Scientist: The target is a bacterial nuclear transport factor 2 family protein, with the sequence: MVKQRDTLTSLSQGSAHEAGRSNETDQQREANRALVAQVHEALFTGHDVSVLDSGFSPDFIEHSPLVKDGLAGLRQLVSDCPDMRHEAVRVLADGNLVAIHGRFTGLAETPLVGFDIYRVAHGRIIEHWDGLVPEAPPNVSGHTQLDGTIGPGEDGAEANRTFITRFFT

The starting minibinder is: MDIILEFIQMVLKEYKDDPQFAMNILGQFLRQQAKNIPPEVRKEAKEILEKAQKDPNLDKEQKKRIEEIKKILS

The two are predicted to dock like this:
Amino acid sequence: MVKQRDTLTSLSQGSAHEAGRSNETDQQREANRALVAQVHEALFTGHDVSVLDSGFSPDFIEHSPLVKDGLAGLRQLVSDCPDMRHEAVRVLADGNLVAIHGRFTGLAETPLVGFDIYRVAHGRIIEHWDGLVPEAPPNVSGHTQLDGTIGPGEDGAEANRTFITRFFT
Amino acid sequence: MDIILEFIQMVLKEYKDDPQFAMNILGQFLRQQAKNIPPEVRKEAKEILEKAQKDPNLDKEQKKRIEEIKKILS
């Protein structure tokens, strides 16, 4: 028996199934990324509390020390911070996790930078964690807590192309 | 189980082609969260980083950065 032939037969059928599953997994990851990015902006910059009903699970669990009790706590936080805004610098996604690296203003006495991590299930946010610290000035080399590559590969190449265009046109 | 471990794995996967930046992101995050990481989670996080550190494509500076991050977890 030729393992290469059996593998190719299995890979052909398995590749179709795996390609289909991989494509669906990639599509689900990107749907999760879009959901979280849109809901996060709508809630914290747009102050649209209706997304708590449409984008979150009723069983949502909040781990942030800044928020007391689940969805009610988030609703109260948004009400308490009418000038709150969030600037998302990059959005990472893997499987059912989405992390937003960015900057809050109007949430605390000073701007906060760091990460908001969300878990998604069935098209709804089911958990949230954060890790935020006061924003610091750029270091002596001019780098900030938020600068750097947006993502691997294509995103990095796109950022480099944009930089070149700005200075050579 | 622990979101810290899932986040570390997410960063390493998302930035697999830019390990310098992956380590910068992890350093920023872990310095913020170190006081909140239970010892058993810190041990598992170090093991994940030790596995990543064995990548033969990392240069000396990148391996040194990973070592510094592991110290945050000590």

Colleague: All structures and outcomes here are computed predictions that no measurement has verified.

Scientist: What does F29W do to the starting binder?

Colleague: It ranks about the same, so the starting design stays as the reference. In the binder's second helix, F29 lies against target F115, whereas tryptophan meets target I117. Trading one hydrophobic partner for another may leave little net change.

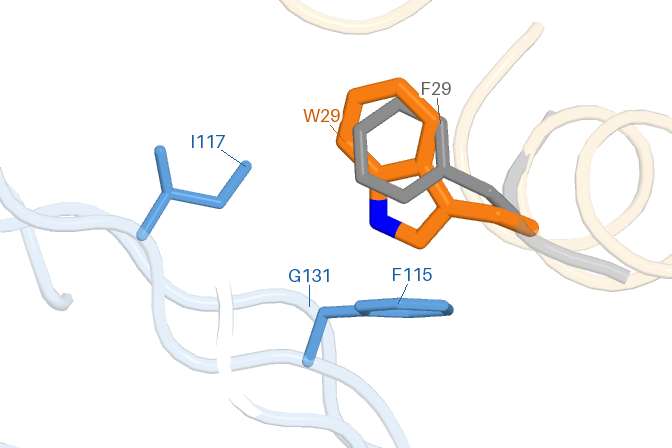
F29W near target F115, I117 and G131, with the old side chain gray, the new one orange and target residues blue. Here and below, any dashes link polar atoms that lie close in one sampled model; the text counts only contacts that most of the models share.

Scientist: And I3Q, in the first helix?

Colleague: That ranks far worse and is dropped. Isoleucine packs against target L97, I117 and W129, while glutamine keeps only W129, and the binder shifts. A polar amide is probably a poor cover for this greasy patch.

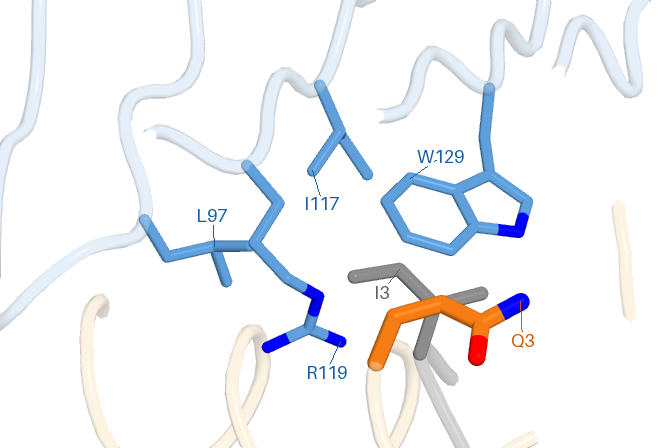
I3Q beside target L97, I117, R119 and W129.

Scientist: How does N57G fare, in a binder loop?

Colleague: It ranks better and becomes the reference. Neither residue has a steady contact with the target, though binder Q28 gains a hydrogen bond to target H101. Glycine allows backbone angles that may suit the loop, but the contacts give no direct explanation.

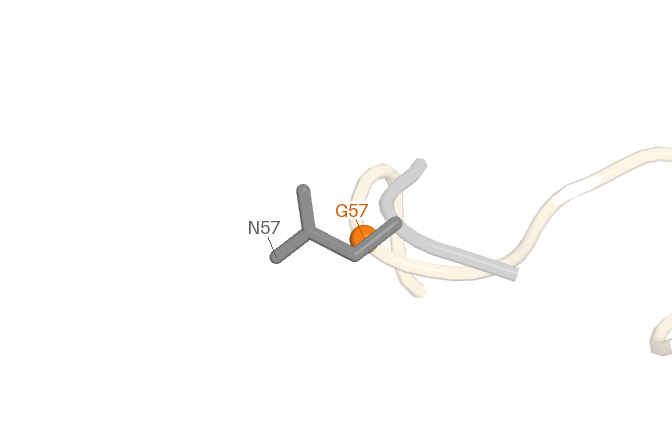
N57G with the old binder laid onto the new pose and no target residue close enough to draw.

Scientist: What about F21Y, in the second helix?

Colleague: The variant ranks far worse, so F21 stays. Phenylalanine rests against target R90, G148 and T149. Tyrosine hydrogen-bonds to R90 and still touches G148, but the pose moves, and binder Q28 and F29 lose their contacts with target H101 and I117. Accommodating a hydroxyl on the rigid ring may cost more than the new bond returns.

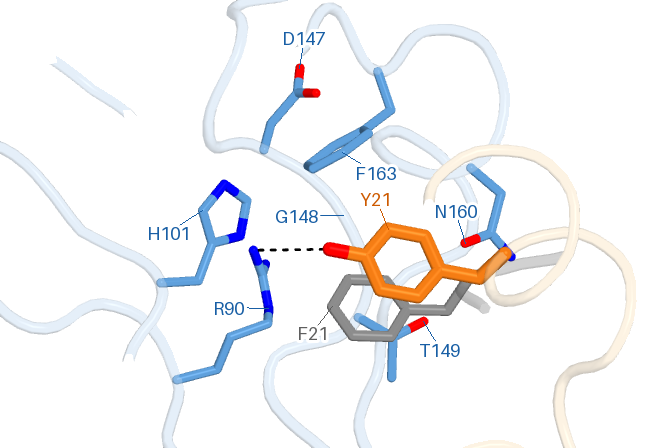
F21Y among target residues including R90, H101, G148 and T149.

Scientist: Suppose F7L, P19D and F29W come together.

Colleague: They rank far worse and are discarded. Before, binder F7 packs against target A99, F115 and I117, F29 touches the latter two, and P19 has no stable partner. Afterwards the binder's placement is too uncertain to read contacts from. F29W alone makes little difference in the starting design, which casts suspicion on the other edits or the combination.

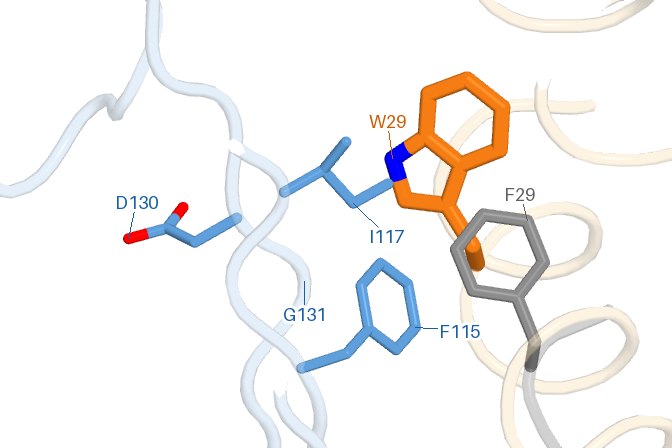
F29W near target F115, I117, D130 and G131.

Scientist: What happens with F7V, D18L and Q20Y?

Colleague: This set ranks worse, leaving the reference in place. Valine at binder position 7 reaches only target I117, giving up A99 and F115. Leucine loses D18's faint contact with target T149 and A159, and position 20 has no steady partner either way. The binder also shifts. Shrinking F7 plausibly leaves a hydrophobic gap, though that edit isn't isolated.

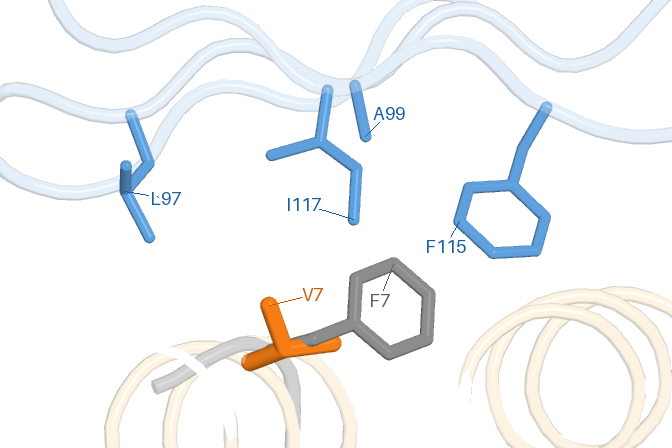
F7V facing target L97, A99, F115 and I117.

Scientist: And M10L with V11Y and E68W?

Colleague: Far worse is how they rank, and none is kept. In the first helix, leucine retains M10's contacts with target L92, D94 and L97 but loses A99. Tyrosine packs against target L92, which V11 only grazes. Position 68, in the fourth helix, stays off the interface. Such modest contact changes don't explain so large a drop or single out an edit.

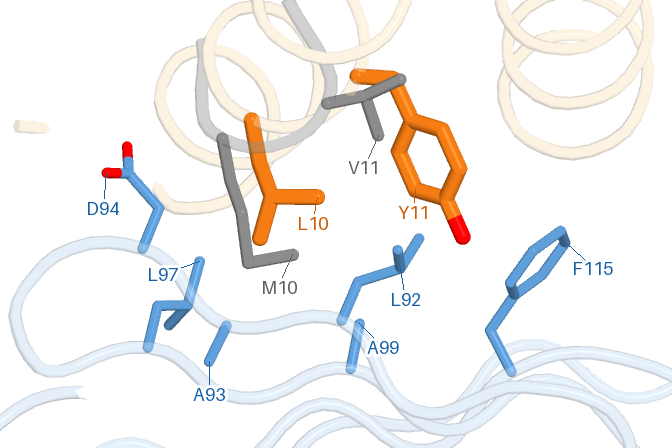
M10L and V11Y near target L92, A93, D94, L97, A99 and F115.

Scientist: How about Y15D alone?

Colleague: It ranks worse, so tyrosine remains. Y15, in the first helix, leans on target L92, while aspartate finds no lasting partner. Binder F21 also loses target G148, and Q28 its bond to target H101. A short, charged side chain seems unable to replace the ring against a leucine.

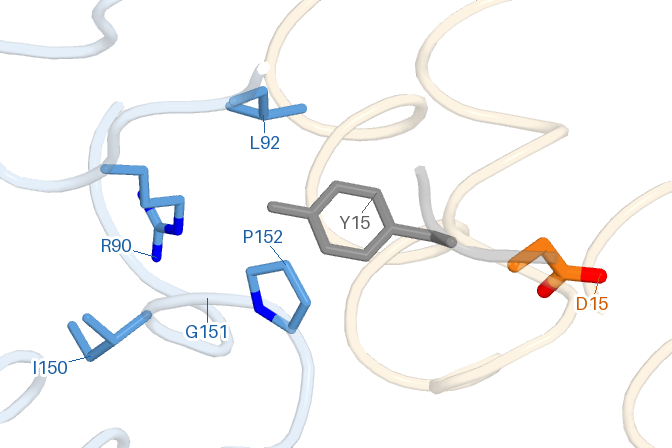
Y15D near target R90, L92, I150, G151 and P152.

Scientist: What does the neighboring edit E14K do?

Colleague: The charge reversal ranks worse and is set aside. Binder E14 forms a salt bridge with target R33. Lysine gives that up and sits near the positive charge of target R29, with the pose displaced. These arginines likely favor an acidic partner.

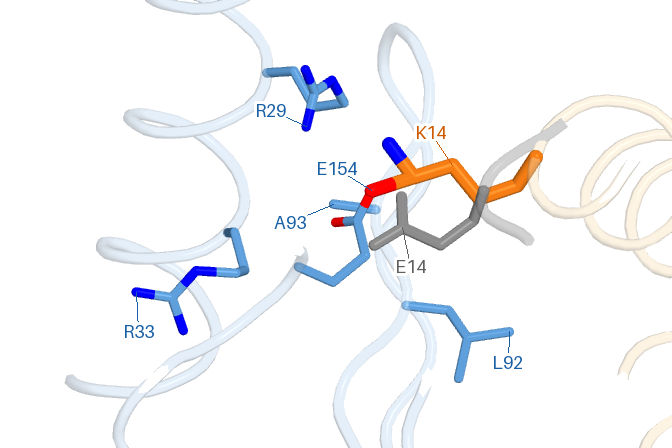
E14K near target R29, R33, L92, A93 and E154.

Scientist: And E68A, in the fourth helix?

Colleague: That one ranks worse, so E68 is retained. Neither side chain steadily touches the target, yet the pose changes and binder Q28 loses its bond to target H101. An effect through the binder's own fold is possible, but the contacts leave the cause open.

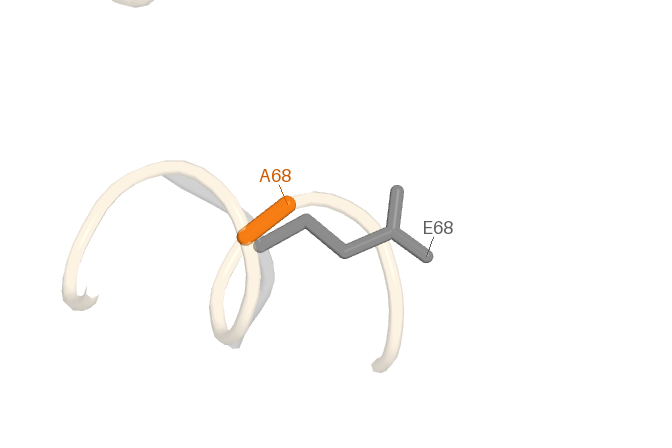
E68A with the old binder laid onto the new pose and no target residue within drawing range.

Scientist: Where does F21M land?

Colleague: It ranks better, and the reference now carries F21M and N57G. Methionine keeps the ring's contacts with target R90 and G148, though not T149. Meanwhile binder E14 gains packing against target A93 and a hydrogen bond to its backbone. Considering tyrosine's result, a flexible nonpolar chain may fit here more easily than a ring, letting the first helix settle.

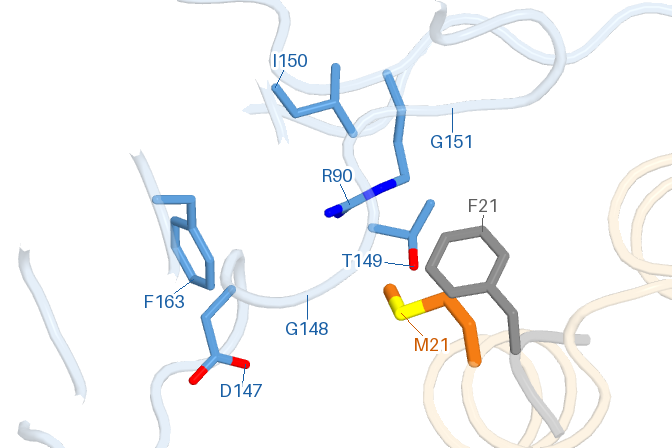
F21M among target residues including R90, G148, T149 and F163.

Scientist: What comes of I3W?

Colleague: The ranking is essentially unchanged, and so is the reference. Tryptophan keeps isoleucine's contacts with target I117 and W129 but loses L97, while binder Q28 loses its packing against target Q145. Glutamine also loses L97, so the difference suggests that hydrophobic coverage matters more here than one exact shape.

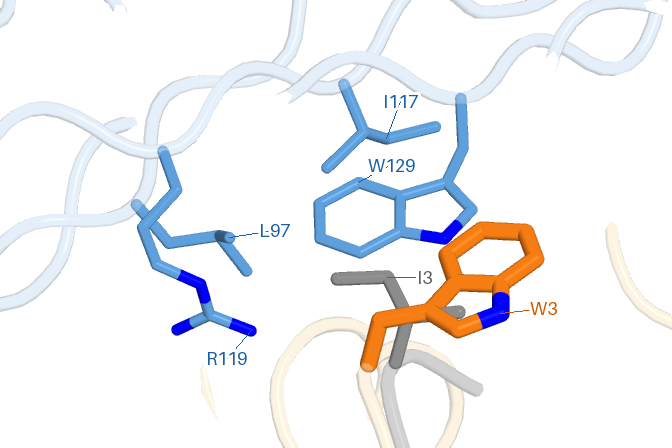
I3W beside target L97, I117, R119 and W129.

Scientist: Take E14I, Y15L and Q32D together.

Colleague: The combination ranks far worse and is not carried forward. Isoleucine keeps target L92 but loses E14's salt bridge to R33 and its contacts with A93 and P152. Leucine loses Y15's hydrogen bond to target R90 and its packing against L92, G151 and P152. Aspartate at 32 adds target G131 to V133, and the binder shifts. The losses at 14 and 15 look costly, consistent with the single edits there, but their shares can't be separated.

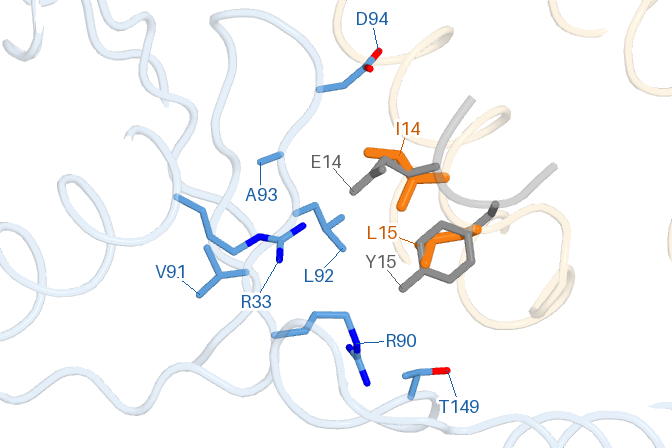
E14I and Y15L near target residues including R33, R90, L92 and A93.

Scientist: What about D18H, F29I and Q32N?

Colleague: These rank far worse, and the reference stands. Binder D18's hydrogen bond to target T149 disappears, as does the packing of F29 against target F115 and Q32 against target V133. None of the replacements finds a steady partner. The pose changes and even binder E14's salt bridge breaks, suggesting a broad disruption that can't be pinned on one edit.

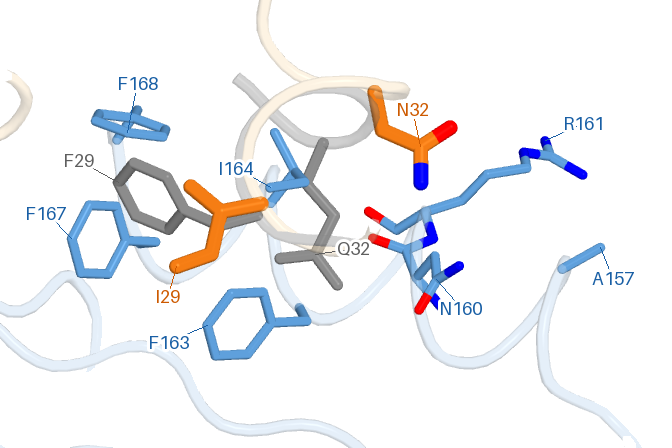
Q32N and F29I with the old binder laid onto the new pose, near target residues including N160, F163, I164 and F167.

Scientist: And I3W with D17N and Q32M?

Colleague: This variant ranks better and becomes the reference with all three edits. W3 again meets target I117 and W129 without L97. Loop residue N17 brushes target G153 and E154, where aspartate has no steady contact. Glutamine at 32 packs only against target V133, but methionine also covers G114, F115 and G131. Binder Y15 gains a hydrogen bond to the backbone of target G151. Since I3W alone changes little, methionine's wider nonpolar contact is a plausible contributor, although D17N or the combination could matter.

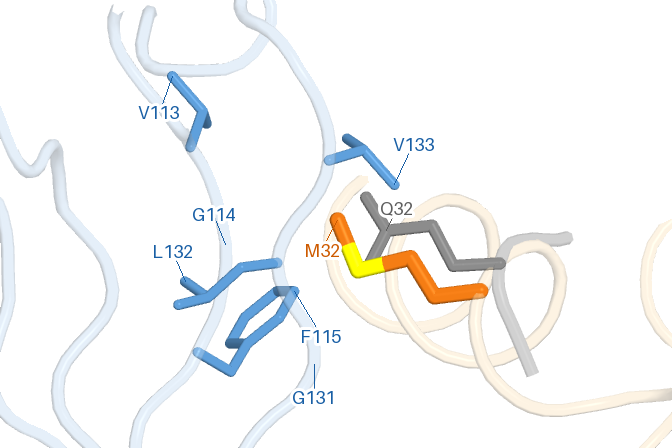
Q32M near target V113, G114, F115, G131, L132 and V133.

Scientist: How do M10Y, K13R and N17S fare?

Colleague: They rank far worse and are left out. In the reference, binder M10 nestles against target L92, A93, D94, L97 and A99, K13 forms a salt bridge with D94, and N17 skims G153 and E154. The variant has no reliable placement, so its contacts are unknown. Tyrosine may crowd methionine's site, but any of the edits could contribute.

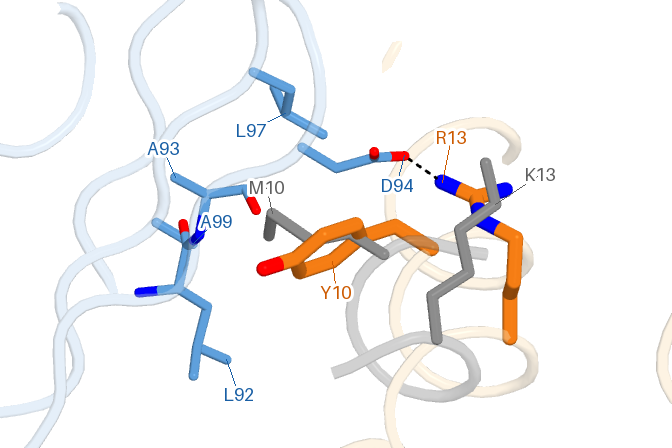
M10Y and K13R near target L92, A93, D94, L97 and A99.

Scientist: Which design is best overall?

Colleague: The one carrying I3W, D17N, F21M, Q32M and N57G, which ranks far better than the start and has a confidently predicted interface. Its sequence is: MDWILEFIQMVLKEYKNDPQMAMNILGQFLRMQAKNIPPEVRKEAKEILEKAQKDPGLDKEQKKRIEEIKKILS

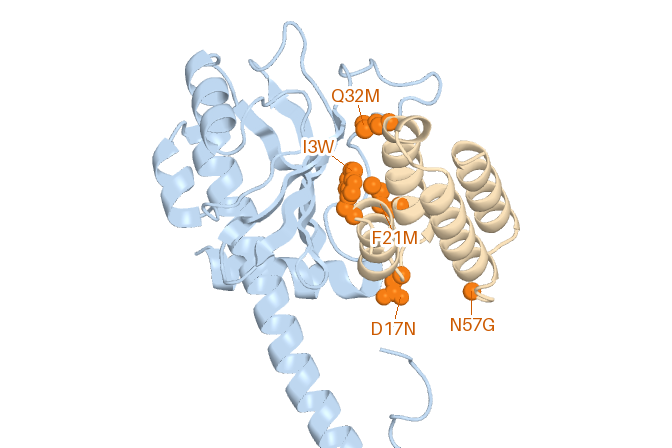
The whole final complex, with the target pale blue, the binder pale orange and side chains that differ from the start as orange spheres.

Scientist: So what does this target want from a binder?

Colleague: The predictions favor hydrophobic side chains from the first two helices laid across the target's strands. Binder position 3 takes isoleucine or tryptophan against target I117 and W129. F7 covers target A99, F115 and I117, and M10 reaches target L92, L97 and A99. Binder I25, F29 and M32 gather around target F115. At position 21, beside target R90 and G148, methionine is preferred to either ring tried.

Around that core, the favored design pairs charges: binder E6 with target R119, K13 with target D94, and E14 with target R33. Binder Y15 packs against target L92 and hydrogen-bonds to the backbone from T149 to G151, while binder D18 and Q28 bond to target T149 and H101.

The predictions argue against glutamine at binder position 3, lysine at 14, aspartate at 15 and tyrosine at 21. Shrinking F7 or replacing M10 also looks risky, though that evidence comes only from combined edits. Positions off the interface deserve care too, since the predictions favor glycine over asparagine at 57 and glutamate over alanine at 68.